# Antibody mutations against a TOBE domain-containing protein

The target is a TOBE domain-containing protein from Rhodobacterales.

Target sequence: MNFLSVTKTADRLMFGDGQSVAASGKLAELPNGNYMAGFRPNHLEIAKHSPDALEFTATLSVTEITGSETFVHLDHHGERWVGLIHGVHSLDIGKPITVHLDPSHVYIFGEDGRLFAPASYALAA

Starting antibody Fv, numbered sequentially along each chain: VH: QVHLQQSGAELMKPGASVKISCKATGYTITDYFLEWVKQRPGHGLEWLGEILAIDGDTHYNEKFKGKATFTTDTSSNTAYMQLSSLTSEDSAVYYCSRGIEIGTLAYWGQGTSVTVSS VL: DIVMTQATPSIPVTPGESVSISCRSNKSLLLSNGNNQLYWFLQRPGQSPRLLIFRASNRASGVPDRFSGSGSGTAFTLRISRVEAADVGIYFCLQNLGLTPTFGAGTKLELK

In silico complex, binder last:
């Protein structure tokens, strides 16, 4: 799972880069403070599938082949992310790439690893 | 006090399946990742994967995908691992574990020995 | 996967000696917050692994201060000052930065 620092402030989750999302449902109940957003590698996307998708610029550092899948290692402001990015044939190591993340796929953890909010897509299944 | 209590030793025939339990006390299993680790004599430690009990989301080490299956029963605060199609390669001690932060293995069960006889 | 290497499989020691155990990774374990995702465990004979050091240099609760971790990036060291008989066992490093956490092969600490 990938992680990203976030801050809960009143009714918003702040991502530190000017982006924020409304804190609704279970997220609205979180105390104000610092948290870790968690998301699975297969939820990073090149295409934007929703107007609410978060956008991040990351640098491609390494590719890794595991079984029948190809994983990409990304550097986002010194944070190491792993993504599964399909249909991209001309990725340049060391170059910026824009990736998107639907906020509905985000788990919220405390710094001690305690889960405060699960990803909403998993509850719908 | 966080404690993980595993089920007892298993003696199994080749081709059978086995299910190992890990009962948690001192915390609620829906609050943390729970992890599984394999140890064979002379082969060291191998991470098998993890489960997030709140929604059943799993991540398996690719090497063990299809061999191990993780489940939970939140009403009994217990995690399970099933090993299928047992071979002598599956003879090992299996541990469940939980961290004190994301991705640490600070709390360990006592281990469950699985022996697959020829 | 990130490969963890403990080059020394066994170290014979006399009680009261100091010893260092090395661990190397093929990729940097350093995060932007200055933490390294490197962990040290001790497994005594017949026991479960016990966490000694988290984030390269932090002692876990109940671990004596004669255990210390150091290093950053790709090279790490566990130092044990004034080795005791209770310190006998196998020491493992673990990385938890990549997709799959991986262990070093272990370094066995034995009394001479």
């Amino acid at each position: 799972m990938n992680f990203l620092s976030v801050t809960k402030t009143a009714d918003r989750l702040m991502f530190g880069d000017g982006q924020s999302v409304a804190a609704s449902g279970k997220l609205a109940e979180l105390p104000n403070g610092n948290y870790m957003a968690g998301f699975r590698p297969n939820h990073l996307e090149i295409a934007k599938h929703s107007p609410d998708a978060l956008e991040f610029t990351a640098t491609l550092s390494v590719t890794e082949i595991t079984g029948s899948e190809t994983f990409v290692h990304l550097d986002h402001h010194g944070e190491r992310w792993v993504g599964l990015i399909h249909g991209v044939h001309s990725l340049d190591i060391g170059k910026p790439i824009t990736v998107h993340l639907d906020p509905s796929h985000v788990y919220i953890f405390g710094e001690d690893g305690r889960l405060f909010a699960p990803a909403s897509y998993a509850l719908a299944a | 006090q966080v404690h993980l209590q595993q089920s007892g030793a298993e003696l199994m025939k080749p081709g059978a399946s086995v299910k190992i339990s890990c009962k948690a006390t001192g915390y609620t299993i829906t609050d943390y990742f729970l992890e599984w680790v394999k140890q064979r004599p002379g082969h060291g430690l191998e991470w098998l994967g993890e489960i997030l009990a709140i929604d059943g989301d799993t991540h398996y080490n690719e090497k063990f995908k299809g061999k191990a299956t993780f489940t939970t029963d939140t009403s009994s605060n217990t995690a399970y691992m099933q090993l299928s199609s047992l071979t002598s390669e599956d003879s090992a001690v299996y541990y469940c574990s939980r961290g004190i932060e994301i991705g640490t293995l600070a709390y360990w069960g006592q281990g469950t020995s699985v022996t697959v006889s020829s | 996967d990130i490969v963890m290497t403990q080059a020394t499989p066994s170290i014979p020691v006399t009680p009261g000696e100091s010893v260092s155990i090395s661990c190397r990774s093929n990729k940097s374990l350093l995060l932007s917050n200055g933490n390294n995702q490197l962990y040290w465990f001790l497994q005594r004979p017949g026991q479960s692994p016990r966490l000694l050091i988290f984030r390269a240099s932090n002692r876990a609760s109940g671990v004596p201060d004669r255990f210390s971790g150091s290093g950053s990036g790709t090279a790490f060291t566990l130092r044990i000052s004034r080795v005791e008989a209770a310190d006998v066992g196998i020491y493992f490093c673990l990385q938890n930065l990549g997709l799959t956490p991986t262990f070093g092969a272990g370094t066995k600490l034995e009394l001479k």

All structures and binding effects here are computed, not measured, and may be mistaken.

## VH His59 to Asp

If only mutants that improve binding qualify, does VH His59 to Asp?

It does not; predicted binding is about flat. In CDR-H2, the histidine only grazes target Arg40, whereas aspartate forms a salt bridge with it. VH Glu50 and Asp57 already pair with that arginine, so a third acid may add little. His59 stays.

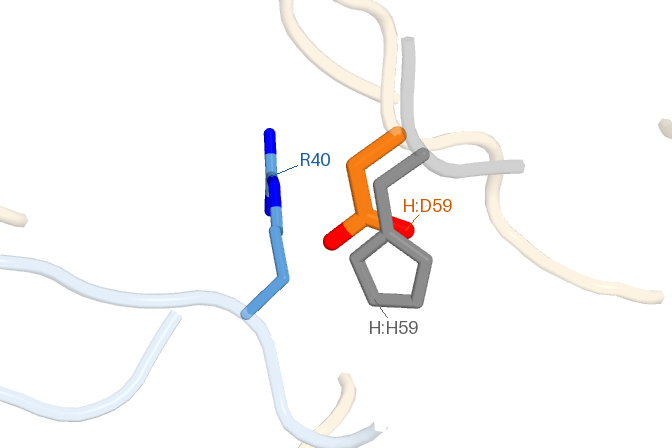
VH His59 to Asp beside target Arg40, with the old side chain gray, the new one orange and target residues blue. Each close-up shows one of several predicted models, with close polar atoms joined by dashes; the description keeps to bonds found in a majority of the models.

## VH Asp55 to Gln

Would dropping VH Asp55 to Gln mean missing a better binder?

No; predicted binding declines. This CDR-H2 aspartate hydrogen-bonds to target Tyr107 and rests against it. Glutamine keeps the bond but loses the packing, suggesting that the shorter, charged side chain fits better. Asp55 stays.

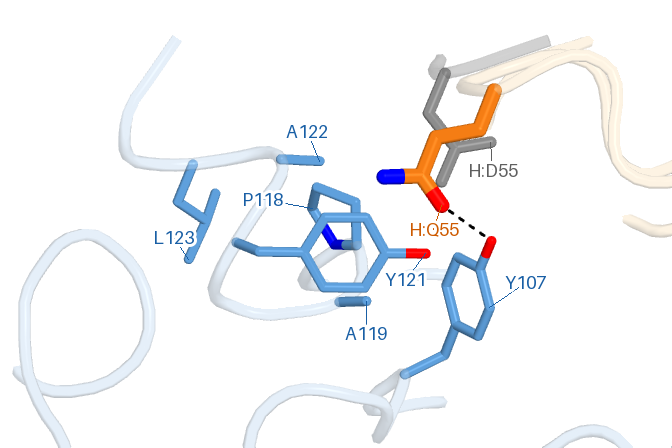
VH Asp55 to Gln near target Tyr107, Pro118 and Ala122.

## VH Leu52 to Ala

How does VH Leu52 to Ala alter recognition of the target?

Predicted recognition worsens sharply. The CDR-H2 leucine nestles against target Tyr107, Phe109 and Leu115, while the mutant has no reliable binding arrangement. Alanine is probably too small to cover this hydrophobic patch, and Leu52 stays.

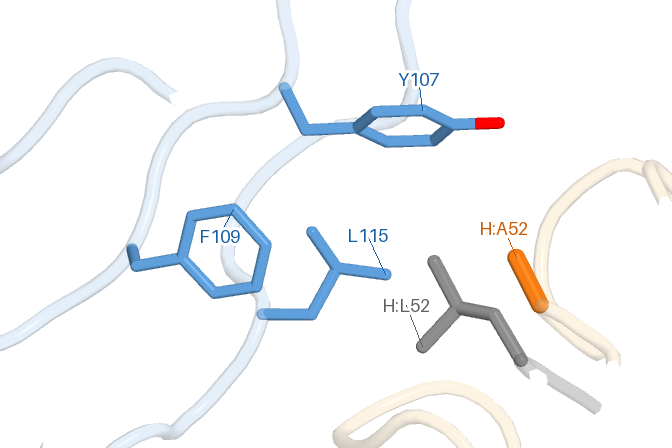
VH Leu52 to Ala with target Tyr107, Phe109 and Leu115.

## VH Glu101 to Arg

Does VH Glu101 to Arg make a better or a worse binder?

A better one, by prediction. The CDR-H3 glutamate skims target Glu111, Asp112 and Gly113, an acidic stretch that may repel it. Arginine hydrogen-bonds to the backbone of target Met1 and lies against Phe3. The antibody also shifts, bringing VL Ser32 onto target His77, so the benefit may extend beyond one side chain. This mutant becomes the working design.

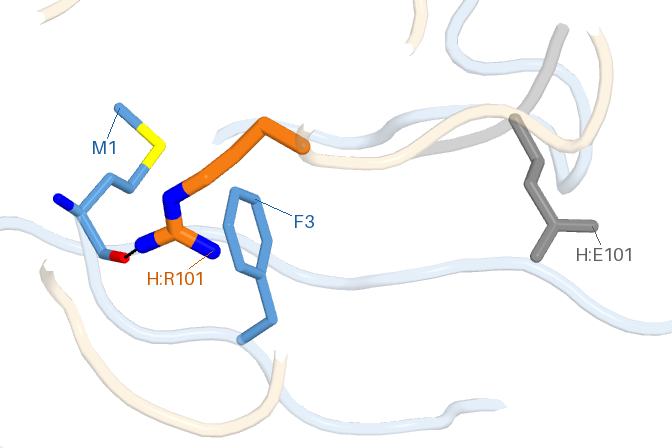
VH Glu101 to Arg near target Met1 and Phe3, with the old binder laid onto the new pose.

## VH Thr30 to Ala, VH Tyr32 to Arg, VL Ser32 to Thr

Are VH Thr30 to Ala, VH Tyr32 to Arg and VL Ser32 to Thr worth keeping together?

No; predicted binding falls steeply. In CDR-H1, Thr30 brushes target Leu115 and Tyr32 lies across Gly113 and Arg114. In CDR-L1, Ser32 hydrogen-bonds to the backbone of target His77. The mutant cannot be placed with confidence. Arginine beside target Arg114 could be repulsive, but the three effects cannot be separated. None is kept.

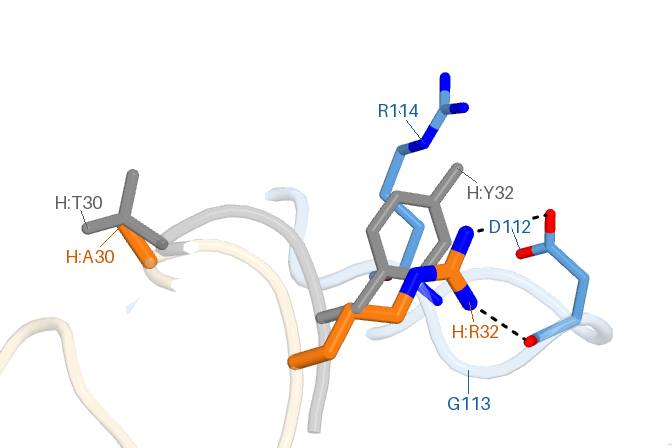
VH Tyr32 to Arg and Thr30 to Ala near target Asp112, Gly113 and Arg114.

## VH Phe33 to Val, Arg101 to Glu, Ile102 to Val

What is expected from combining VH Phe33 to Val, Arg101 to Glu and Ile102 to Val?

Binding is likely to be greatly impaired, and the antibody shifts. In CDR-H1, position 33 goes from touching target Met1, Phe3 and Phe109 to Phe109 alone. In CDR-H3, position 101 loses its hold on Met1 and Phe3, and position 102 keeps Phe3 but loses Phe109 and Gly113. Thinner hydrophobic coverage and the lost hydrogen bond may both contribute. The working design is unchanged.

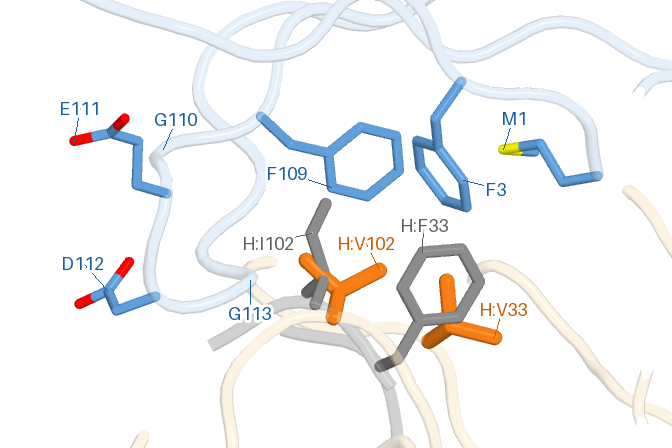
VH Ile102 to Val and Phe33 to Val around target Met1, Phe3 and Phe109.

## VH Ile54 to Phe

Does VH Ile54 to Phe qualify as an improvement?

It does; predicted binding goes up. In the working design, this CDR-H2 isoleucine packs only against target Leu115. Phenylalanine also reaches Pro118 and the helical Ala122, probably burying more nonpolar surface. It is carried forward.

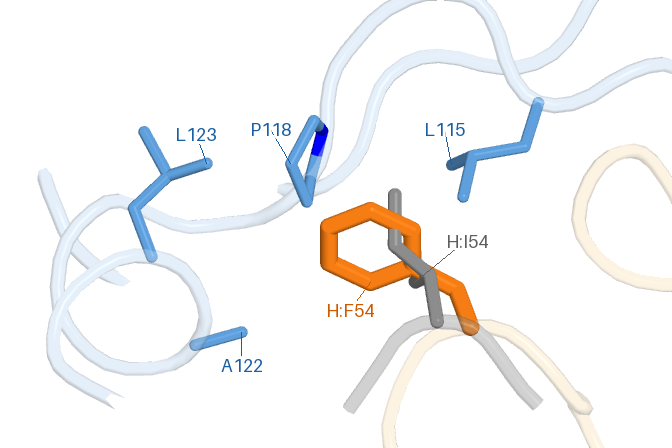
VH Ile54 to Phe with target Leu115, Pro118 and Ala122.

## VH Ile102 to Val

Would passing over VH Ile102 to Val, on its own, cost a better binder?

No; it is predicted to bind less well. Isoleucine in CDR-H3 sits against target Phe3, Met36, Phe109 and Gly113. Valine, one carbon smaller, only skims Glu111 to Gly113, and VH Arg101 loses its bond to target Met1. In this setting the loop seems to seat poorly with valine, so Ile102 stays.

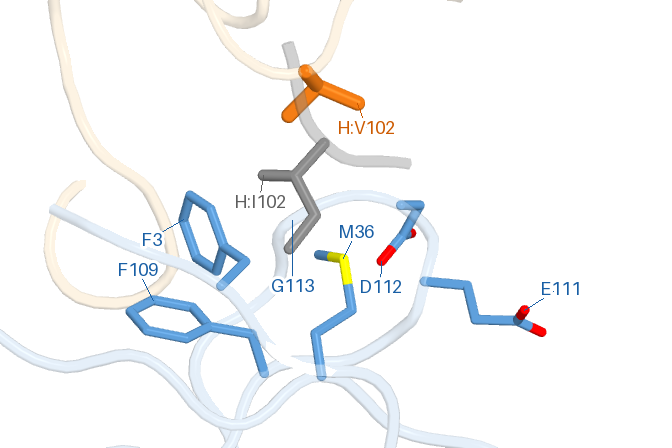
VH Ile102 to Val near target Phe3, Met36, Phe109 and Gly113.

## VH Tyr32 to Asn, Leu52 to Glu, Thr104 to Asp

How do VH Tyr32 to Asn, Leu52 to Glu and Thr104 to Asp together affect recognition?

It is predicted to become far worse, with no dependable placement on the target. Tyr32 normally covers target Asp112 to Arg114, and Leu52 the hydrophobic patch around Phe109. Thr104, in CDR-H3, grazes target Glu111 and Asp112. Losing the ring, burying a charge or putting acid beside acid could each hurt. None is adopted.

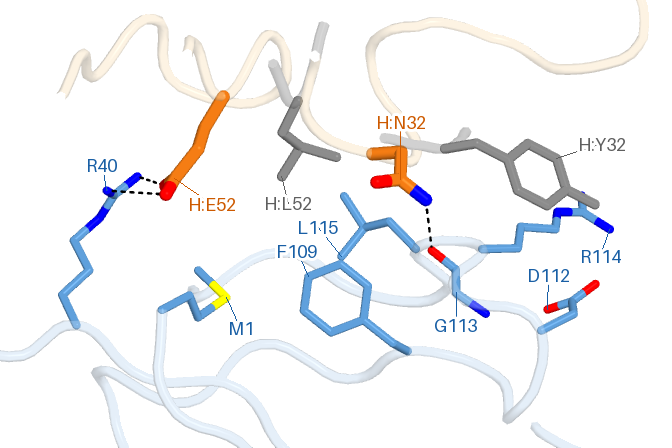
VH Tyr32 to Asn and Leu52 to Glu near target Phe109, Asp112, Arg114 and Leu115.

## VH Arg101 to Glu

Does VH Arg101 to Glu alone give a better or a worse binder?

A worse one, according to the prediction. The bond to the target's Met1 backbone and the packing on Phe3 disappear, leaving glutamate at the edge of acidic Glu111 and Asp112. This mirrors the earlier gain, and Arg101 stays.

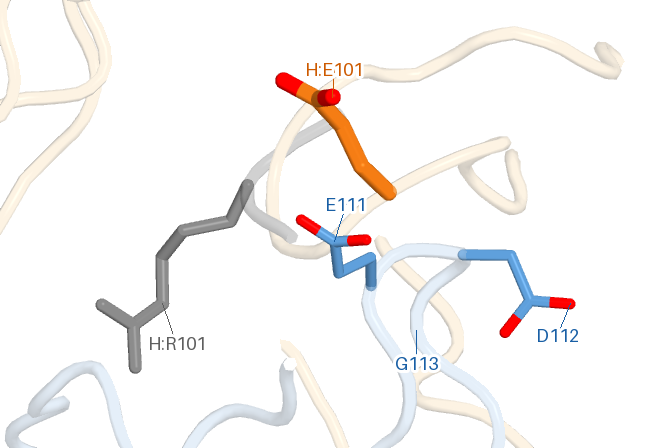
VH Arg101 to Glu near target Glu111, Asp112 and Gly113, with the old binder laid onto the new pose.

## VH Ile100 to Gly, VH Ile102 to Val, VL Leu31 to Arg

Would VH Ile100 to Gly, VH Ile102 to Val and VL Leu31 to Arg be worth keeping as a set?

Yes; predicted binding improves. VH position 100, in CDR-H3, has no lasting target contact either way. Val102 now holds target Phe3, Met36 and Phe109, perhaps because glycine lets the loop settle differently. In CDR-L1, leucine rests on target Gly78 and Glu79, whereas arginine forms a salt bridge with Glu79 and reaches Met36. Elsewhere, VH Asp55 pairs with target Arg40, and VL Asn33 hydrogen-bonds to target Ser5. This mutant alone cannot apportion the credit, and all three mutations enter the working design.

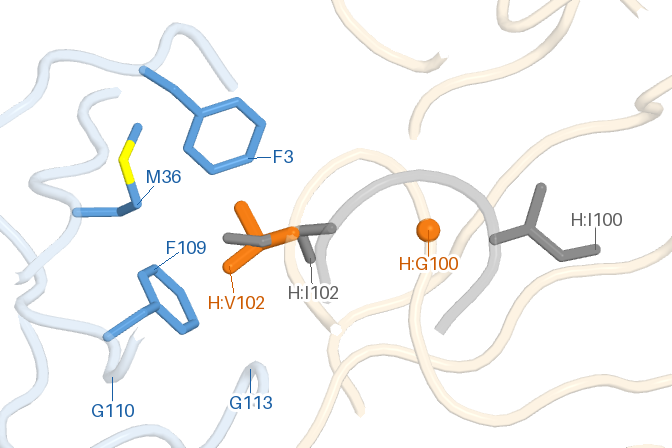
VH Ile102 to Val and Ile100 to Gly near target Phe3, Met36 and Phe109.

## VL Arg31 to Leu

What is the expected outcome of VL Arg31 to Leu?

Binding is likely impaired. Leucine still touches target Glu79 but loses the salt bridge and the Met36 contact, while VL Asn35 loses its bond to target Glu111. This suggests that arginine supplies at least part of the preceding gain. It stays.

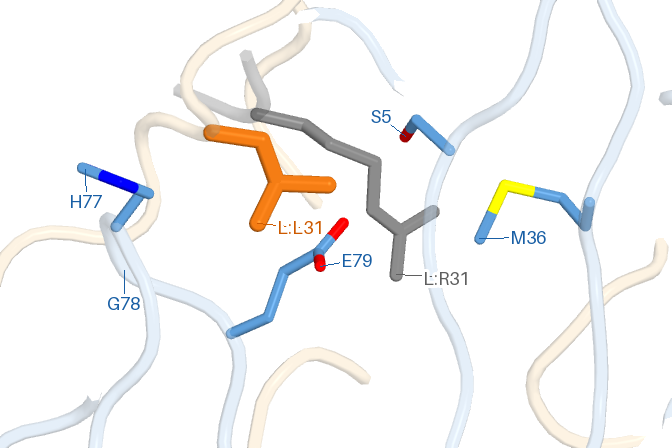
VL Arg31 to Leu near target Met36, Gly78 and Glu79.

## VH Arg101 to Gln

Does VH Arg101 to Gln make the cut for improved binding?

It does not; predicted binding drops a long way. Glutamine still packs against target Phe3 but misses the Met1 backbone. Merely avoiding a negative charge thus seems insufficient, though one lost bond hardly explains so large a fall. Arg101 stays.

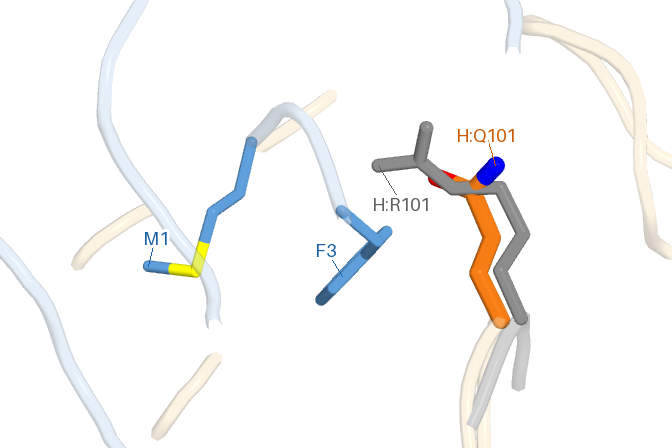
VH Arg101 to Gln with target Met1 and Phe3.

## VH Asp57 to Trp

Would leaving out VH Asp57 to Trp mean overlooking a better binder?

No; predicted binding weakens. Tryptophan at this CDR-H2 position touches target Met1 as well as Arg40, but gives up aspartate's salt bridge to Arg40. Several VL contacts with target Glu79 and Glu111 also disappear. Charge pairing appears more useful here than bulk, so Asp57 stays.

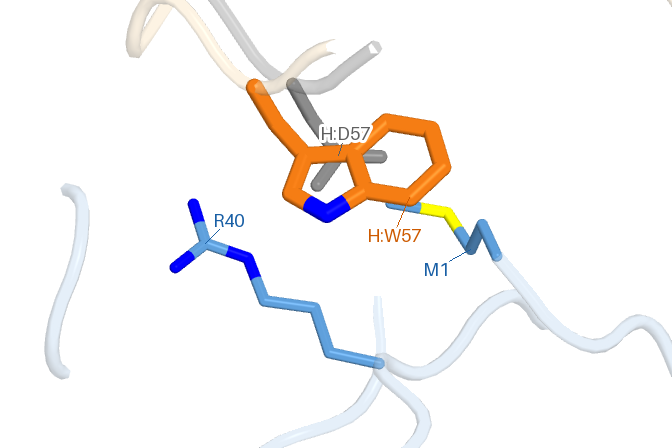
VH Asp57 to Trp with target Met1 and Arg40.

## VH Val102 to Ile

How does VH Val102 to Ile change recognition?

Predicted recognition is about the same. Both side chains meet target Phe3, Met36 and Phe109, and isoleucine adds Gly113. The extra carbon that mattered earlier seems dispensable alongside VH Gly100 and VL Arg31. Val102 stays.

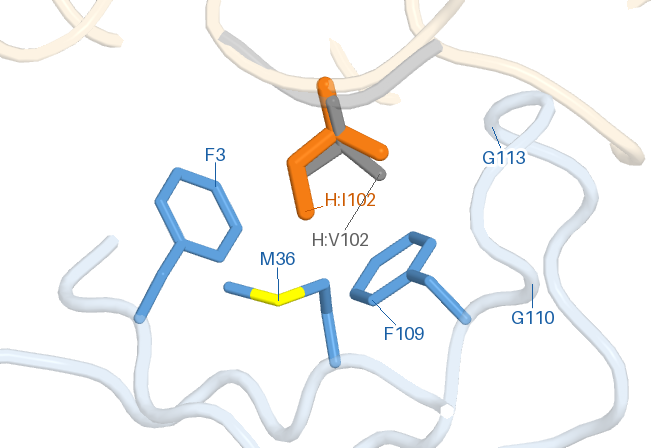
VH Val102 to Ile with target Phe3, Met36, Phe109 and Gly113.

## VL Arg31 to Tyr

Is the binder better or worse with VL Arg31 to Tyr?

It is predicted to be worse. Tyrosine keeps target Met36 and hydrogen-bonds to Glu79 and the Ser5 backbone, but cannot form a salt bridge. VL Asn33 and Asn35 also lose their bonds to target Ser5 and Glu111. As with leucine, the missing positive charge is a plausible cause, and Arg31 stays.

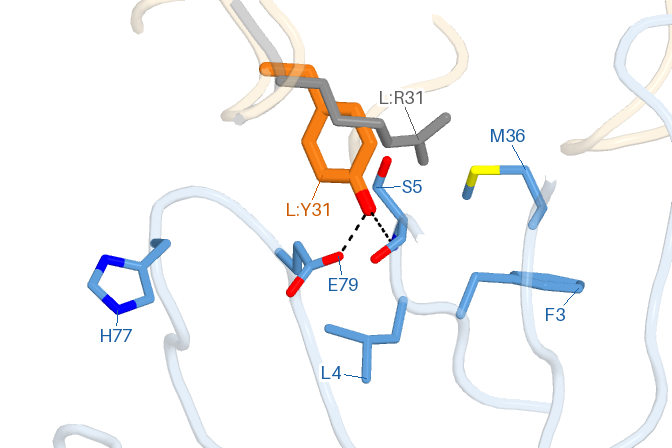
VL Arg31 to Tyr near target Ser5, Met36 and Glu79.

## What this target wants from a binder

The best design carries VH Ile54 to Phe, Ile100 to Gly, Glu101 to Arg and Ile102 to Val, plus VL Leu31 to Arg. It is predicted to bind far better than the start, with a confidently modelled interface.

Final sequence: VH: QVHLQQSGAELMKPGASVKISCKATGYTITDYFLEWVKQRPGHGLEWLGEILAFDGDTHYNEKFKGKATFTTDTSSNTAYMQLSSLTSEDSAVYYCSRGGRVGTLAYWGQGTSVTVSS VL: DIVMTQATPSIPVTPGESVSISCRSNKSLLRSNGNNQLYWFLQRPGQSPRLLIFRASNRASGVPDRFSGSGSGTAFTLRISRVEAADVGIYFCLQNLGLTPTFGAGTKLELK

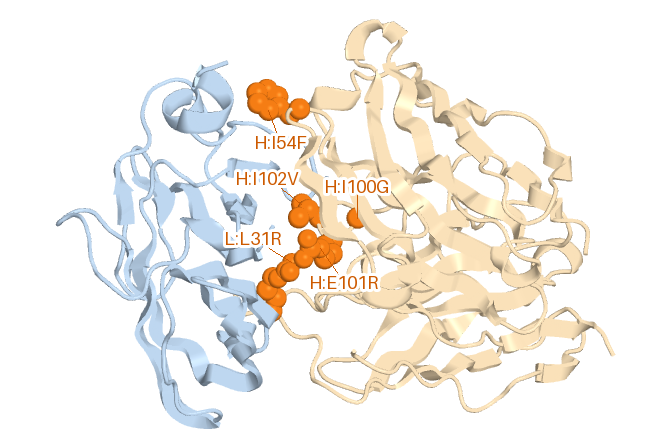
The final complex, with the target pale blue, the binder pale orange and side chains that differ from the start as orange spheres.

The predictions favor hydrophobic cover for target Phe3, Met36, Tyr107, Phe109 and Leu115, supplied by VH Phe33, Leu52 and position 102, where isoleucine works in both settings tested and valine in only one. An aromatic ring at VH 54 extends that cover to target Pro118 and Ala122.

Around this core, they favor arginine at VH 101 for the target's Met1 backbone, arginine at VL 31 for target Glu79, and aspartates at VH 55 and 57 for target Tyr107 and Arg40. Another acid at VH 59 brings no clear benefit.

They argue against shrinking VH Leu52, placing an acid at VH 101, or trading these charged residues for neutral ones, even when the replacement touches more of the target. VH Tyr32 is prudent to retain, although it is only tested alongside other mutations.